# A minibinder for a bacterial RidA family protein

The target was a bacterial protein of the RidA family, represented by a sequence that may be only one domain of it.

Target sequence: MGRRKSIEVEGFGHGATPIPAASRIGNLIASGGIAGIDTASGKISGDLEAQVVAMFANLRRIVEAGGGSTEDIIKVTIWVRDRGARAVIDPHWTRMFPDAHSRPARHTLVYQLPDPMLVQCDFLAVLE

The binder was a 68-residue miniprotein with three helices.

Starting sequence: MSEEERKVLLLKVMRRIVELSERIRAAYGNYGEETDRDVDEAIELYEFLAARGYTVDQRDAAAAEARQ

Co-folded model of the target and the binder:
Amino acid sequence: MGRRKSIEVEGFGHGATPIPAASRIGNLIASGGIAGIDTASGKISGDLEAQVVAMFANLRRIVEAGGGSTEDIIKVTIWVRDRGARAVIDPHWTRMFPDAHSRPARHTLVYQLPDPMLVQCDFLAVLE
Amino acid sequence: MSEEERKVLLLKVMRRIVELSERIRAAYGNYGEETDRDVDEAIELYEFLAARGYTVDQRDAAAAEARQ
């Protein structure tokens, strides 16, 4: 096995698609797509706020499973069906990253996510 | 707890989550410690429901009712 290590989180996955939650080489972690998956059931709520809460919880679980923390995240990309989702995302974002002088870079893009996804993110982290 | 009591608890908790969501949205642009506490409480309540075996479908139905 080479330098790359697949990162998995119990209850989080991409169905039959053979991709890990994230991948790590050295001190670098890159996640795959992170939807608001309820890890107990594997289902995604139809409610936007429930999806946002689950998405951020999954982001934390994945970076921690890789050996890091949210303090190691340098960039987050967020896909939304509708830009109105930012009003729900932003308070959770500022709660997870409360220091205005130490937030990840962020890019939010409109995209036709597959049902039932209303939001999805990925991240890049650099560990010490 | 009876099925009826479980439904009452679910709706009560979901109404609180909706109230917190509305307070958080109203604070847009002015997020502070009160908003942080509201976010924390909302997350804790979602986790409370999940830990008690309420399904995603049950939570979604309650959220729809609470938002009426």

The site had two adjoining parts. A polar target loop from Asp38 to Asp47 faced the binder's third helix. Beside it, a helical surface bearing Glu49, Ala50, Val53 and the stretch from Ala87 to Arg95 faced the binder's first two helices and the loop joining them.

All structures and outcomes described here came from a structural model and are plausible predictions, unverified by experiment. Each variant was made from, and compared with, the best design so far, called the baseline.

1. R25K + R59H changed two binder arginines. Arg25, in helix 1, only grazed target Val88, while Arg59, in helix 3, formed a salt bridge with target Asp38. Computed binding went down. Lys25 rested against target Ala87 and Val88, but His59 lost the bridge and merely brushed target Ser45. The shorter, mostly neutral histidine was the likelier cause, although the mutations were not tested apart.

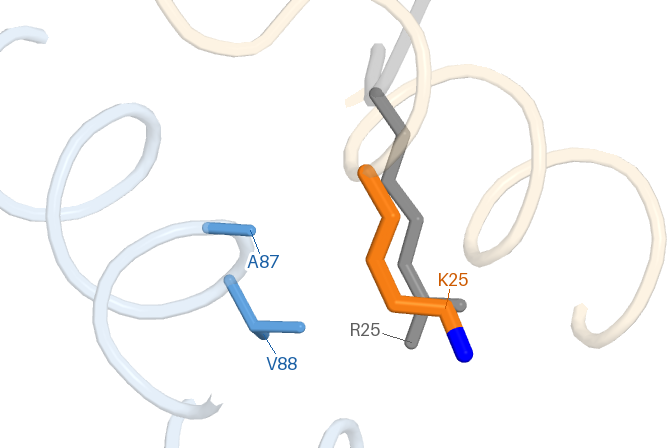
R25K near target Ala87 and Val88, with the old side chain in gray, the new one in orange and target residues in blue. Throughout, dashed lines are the polar contacts of just the one model drawn; the discussion ignores those that don't recur across predictions.

2. Y46L + D57N replaced Tyr46 of helix 2, which lay against target Ala50 and Val53, and Asp57 of helix 3, which paired with target Lys43. Predicted affinity was far lower, and the binder could not be placed reliably on the target. Losing a broad aromatic surface, a charge pair or both may have been responsible.

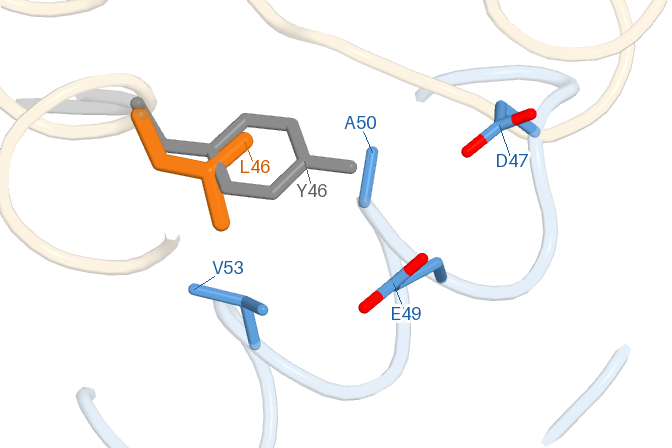
Y46L, with the variant laid onto the earlier pose, near target Asp47, Glu49, Ala50 and Val53.

3. V56D altered the helix 3 valine that nestled among Asp38, Lys43 and Ser45 of the target loop. Computed binding fell sharply. No dependable bound arrangement emerged, but a carboxylate here would probably be costly to strip of water and would be repelled by target Asp38.

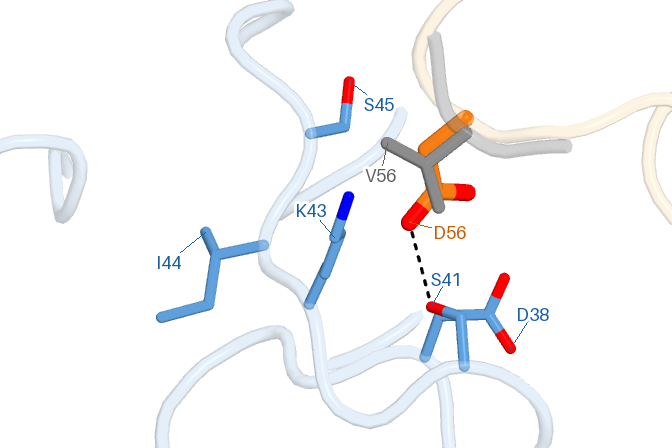
V56D beside target Asp38, Ser41, Lys43, Ile44 and Ser45.

4. Y28F removed the hydroxyl from a binder loop tyrosine that touched target Ala87. Predicted affinity was about the same, and the starting design remained the baseline. Phe28 met target Arg86 as well as Ala87, and further contacts appeared elsewhere without evident benefit. The hydroxyl seemed to contribute little.

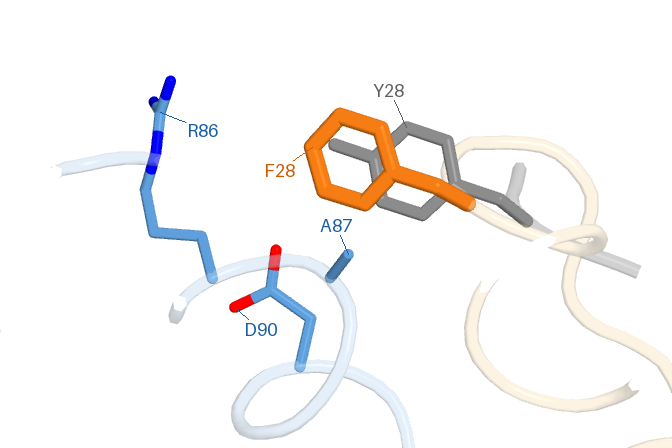
Y28F with target Arg86, Ala87 and Asp90.

5. E22A + A42L changed Glu22 in helix 1 and Ala42 in helix 2, neither of which had a lasting contact with the target. Computed binding went up, and this variant became the baseline. Ala22 still made no stable contact, whereas Leu42 reached target Glu49. Binder Tyr46 also gained contact with that glutamate, while binder Val39 lost touch with target His92. The larger leucine plausibly filled space beside the glutamate's nonpolar stem.

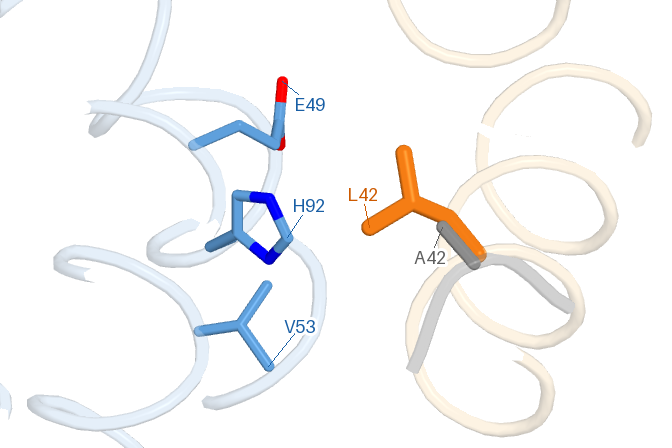
A42L with target Glu49, Val53 and His92.

6. L42A took away the leucine lying against target Glu49 while keeping Ala22 in the binder. Predicted affinity was lower, so Leu42 was retained. The alanine no longer held any contact with the target, although binder Val39 regained target His92. This reversal isolated position 42 and indicated that the leucine had contributed to the preceding gain.

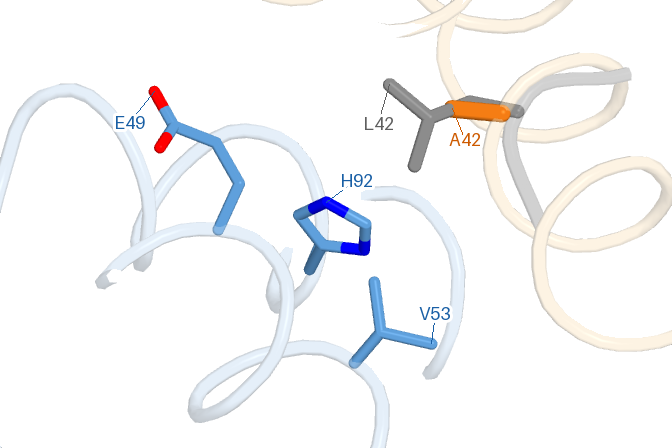
L42A with target Glu49, Val53 and His92.

7. Y46F deleted the hydroxyl of the helix 2 tyrosine that now covered target Glu49, Ala50 and Val53. Computed binding was essentially unchanged, and the tyrosine was kept. Phe46 covered the same residues, which suggested that the ring did most of the work. That reading also fitted the earlier Y46L + D57N result, without proving that the leucine had caused it.

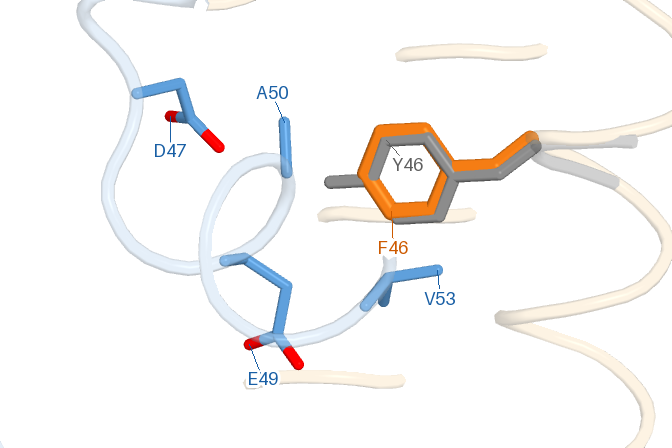
Y46F near target Asp47, Glu49, Ala50 and Val53.

8. D40E lengthened the helix 2 aspartate that lay against target Arg95 and formed a salt bridge with it. The variant had lower predicted affinity. Glu40 preserved both interactions, while binder Asp36 lost contact with the arginine and binder Val39 gained target His92. The contacts did not clearly explain the decline; the extra methylene may have made the fit around the arginine looser.

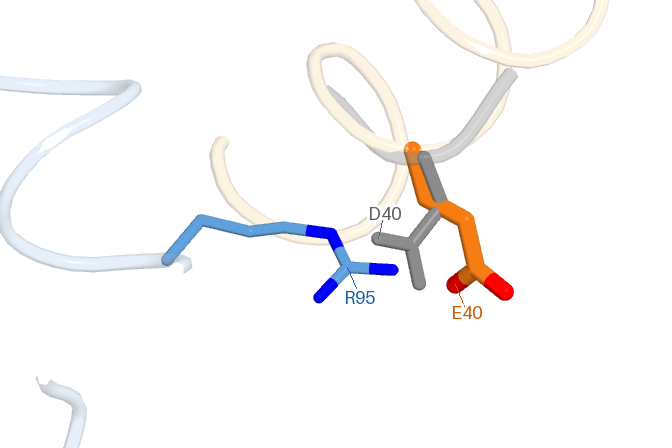
D40E beside target Arg95.

9. R59N put a short, neutral amide in place of the helix 3 arginine that bridged to target Asp38. Computed binding went down steeply. Asn59 found no lasting partner, binder Val56 lost target Asp38 and Lys43, and binder Tyr46 lost target Glu49. A new contact between binder Gln58 and target Asp47 did not compensate. The arginine's reach and charge probably helped seat helix 3 against the target loop.

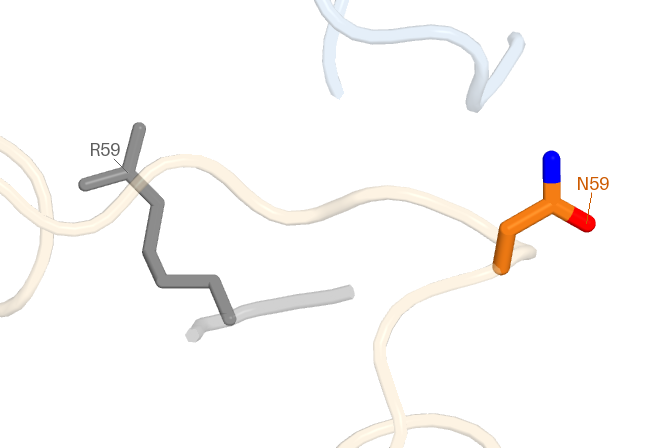
R59N, with the previous binder laid onto the new pose.

10. D36E + V56Q changed Asp36 in helix 2, which touched target Arg95, and Val56, which sat among target Asp38, Lys43 and Ser45. Predicted affinity was much lower. Glu36 left the arginine, and Gln56 retained only Ser45, to which it formed a hydrogen bond. Binder Val39 and Ile43 also lost target Pro91 and Val53, respectively. The new hydrogen bond apparently could not replace the lost packing, though either mutation could have contributed.

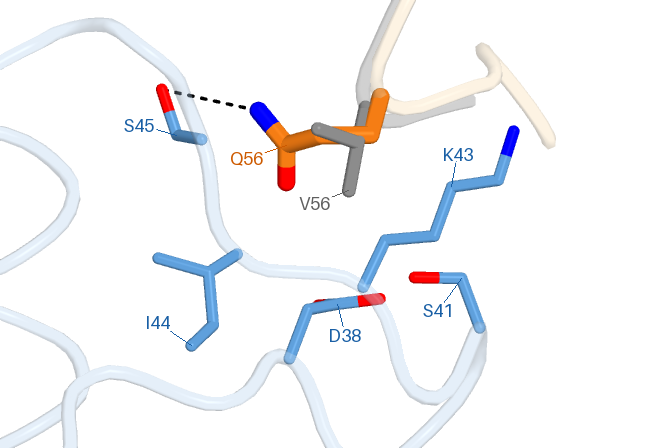
V56Q beside target Asp38, Ser41, Lys43, Ile44 and Ser45.

11. Y28H exchanged the binder loop tyrosine, which in this baseline touched target Ala87 and Asp90 and was hydrogen-bonded to the latter. Computed binding held about level, and the baseline stayed. His28 had no persistent contact with the target. The tyrosine's interactions thus seemed dispensable, perhaps because water can readily replace an exposed hydrogen bond.

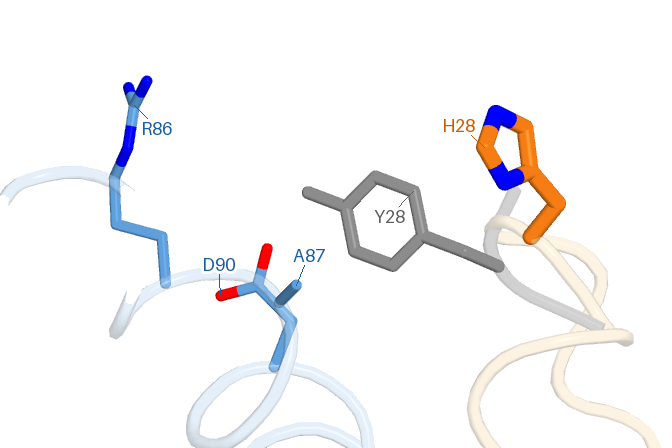
Y28H with target Arg86, Ala87 and Asp90.

12. D40Q + V56A neutralized the binder aspartate paired with target Arg95 and trimmed the valine lodged against target Asp38, Lys43 and Ser45. A large fall in computed binding followed, and the position of the binder became uncertain. Weakening its hold on both parts of the site at once was a likely reason, but the share of each mutation was unknown.

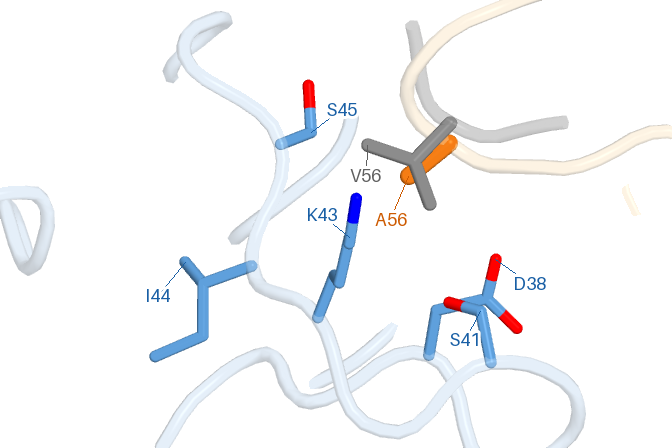
V56A beside target Asp38, Ser41, Lys43, Ile44 and Ser45.

13. Y28R placed a positive charge in the binder loop, where tyrosine had contacted target Ala87 and Asp90. Predicted affinity scarcely moved, and the mutation was not carried forward. Arg28 formed no stable contact, even with the acidic Asp90 nearby. A flexible, well-solvated side chain may gain too little from such a pairing to settle into it.

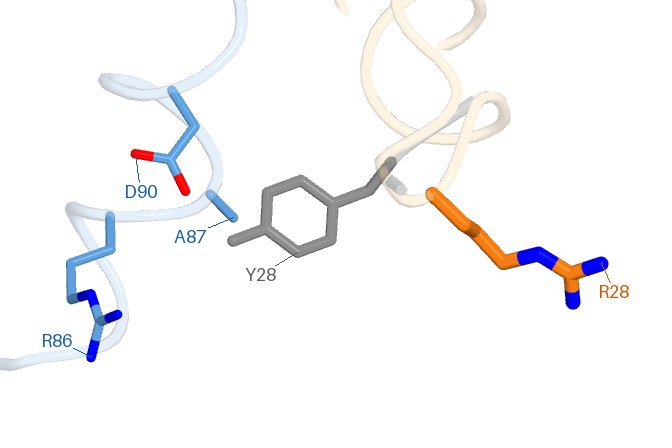
Y28R with target Arg86, Ala87 and Asp90.

14. I24M substituted an unbranched side chain for the helix 1 isoleucine that rested on target Pro91. Predicted affinity was higher, and the variant became the baseline. Met24 reached target His92 as well as Pro91. Along the same helix, Ser21 settled against target Glu49 and Arg25 against target Ala87 and Val88, while in helix 2 Ile43 eased away from target Val53. The longer, more pliable methionine probably let helix 1 fit more closely.

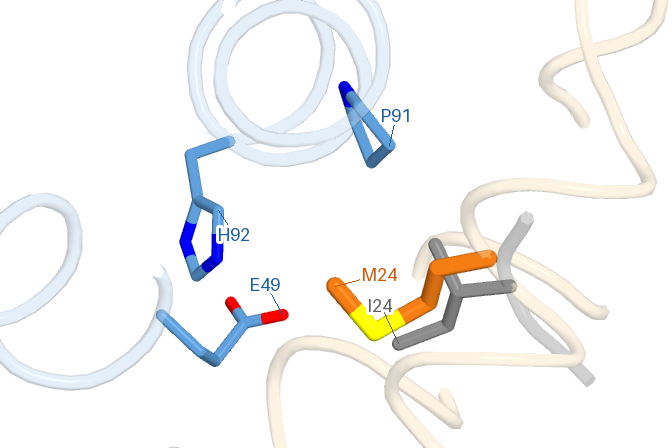
I24M with target Glu49, Pro91 and His92.

15. D40E + R59M altered the binder residues that formed salt bridges with target Arg95 and Asp38, respectively. Computed binding went down. Glu40 kept its bridge but no longer lay closely against the arginine, and Met59 made no lasting contact. Both mutations may have mattered: D40E had been unfavorable alone, and methionine offered much of arginine's length without its charge. The decline was milder than with R59N, so the missing bridge may not have been the whole explanation for that earlier result.

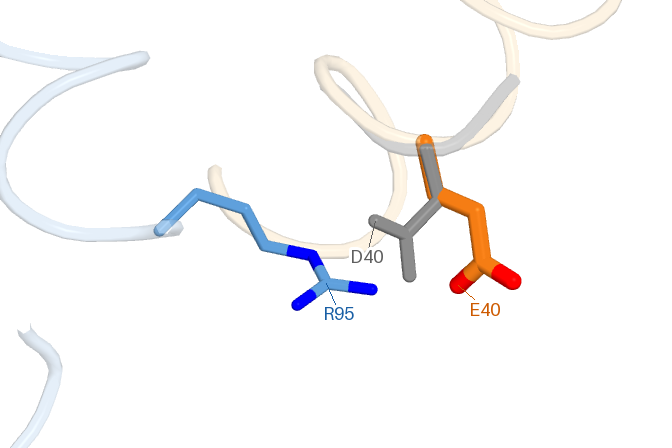
D40E beside target Arg95.

16. A63K extended a helix 3 alanine that only skimmed target Asp47. Predicted affinity stayed about where it was, and the alanine was kept. Lys63 lay against target Asp47 and formed salt bridges with it and with Glu49, while binder Val39 and Ile43 gained target His92. However, binder Ser21 and Arg25 lost the packing that had arrived with Met24. These losses, or the cost of desolvating the charges, may have offset the new bridges.

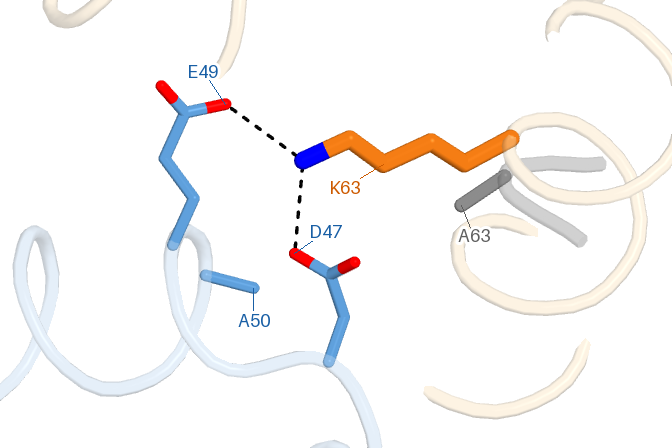
A63K near target Asp47, Glu49 and Ala50.

17. Y31F + I43T changed the binder loop tyrosine lying across target Asp90, Pro91 and Thr94, and a helix 2 isoleucine in marginal contact with target Val53 and His92. There was no appreciable change in computed binding, and neither mutation was adopted. Phe31 kept the ring's contacts and Thr43 remained marginal, while binder Tyr28 regained its hydrogen bond to target Asp90. Neither the hydroxyl nor the isoleucine's bulk seemed essential, although opposing effects could not be excluded.

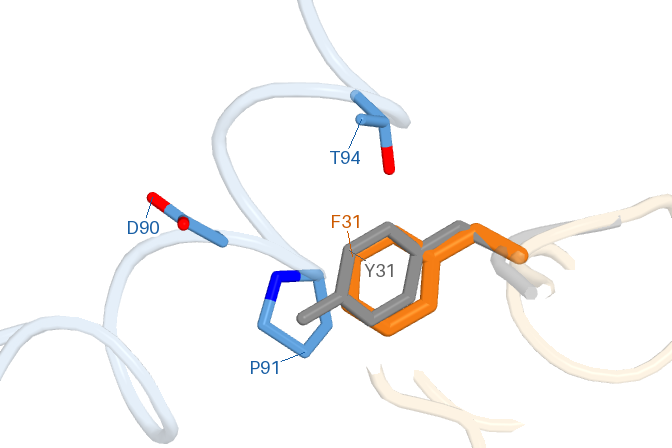
Y31F with target Asp90, Pro91 and Thr94.

The best design was variant 14, which carried E22A + I24M + A42L. Its predicted affinity was far higher than that of the starting design, and its interface was modelled with confidence.

Final sequence: MSEEERKVLLLKVMRRIVELSARMRAAYGNYGEETDRDVDELIELYEFLAARGYTVDQRDAAAAEARQ

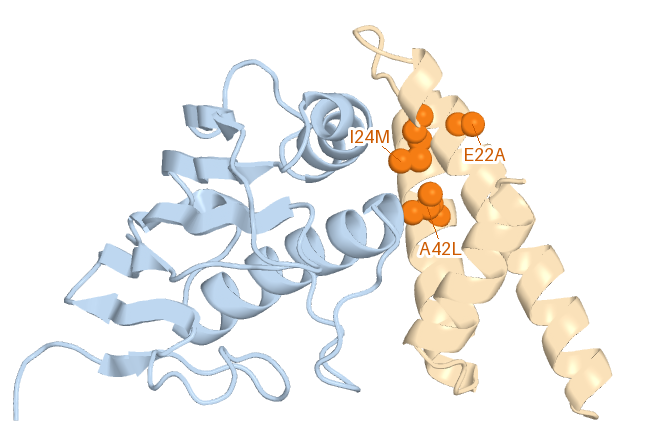
The final complex, with the target in pale blue, the binder in pale orange and the side chains that differ from the start as orange spheres.

Against the target loop, the predictions favored a compact nonpolar residue surrounded by polar partners. Binder Val56 fitted among target Asp38, Lys43 and Ser45, and binder Arg59 supplied the length and charge to pair with Asp38. Every variant that replaced either had lower predicted affinity, although only V56D and R59N were tested alone. Binder Asp57, Asp60 and Arg67 added polar links to target Lys43, Ser45 and Asp47, respectively, whose individual worth was not established.

On the helical surface, the predictions favored nonpolar side chains with enough reach: binder Met24 over target Pro91 and His92, and binder Leu42 against target Glu49. Tyrosine or phenylalanine served at binder positions 46 and 31, while at position 40 aspartate suited target Arg95 better than glutamate did. Binder position 28 tolerated every residue tried, and extra salt bridges from position 63 brought no net gain. The changes to avoid, by these predictions, were an acid at binder position 56 (and probably other polar or smaller residues there), a neutral residue at 59, a longer acid at 40 and a return to alanine at 42.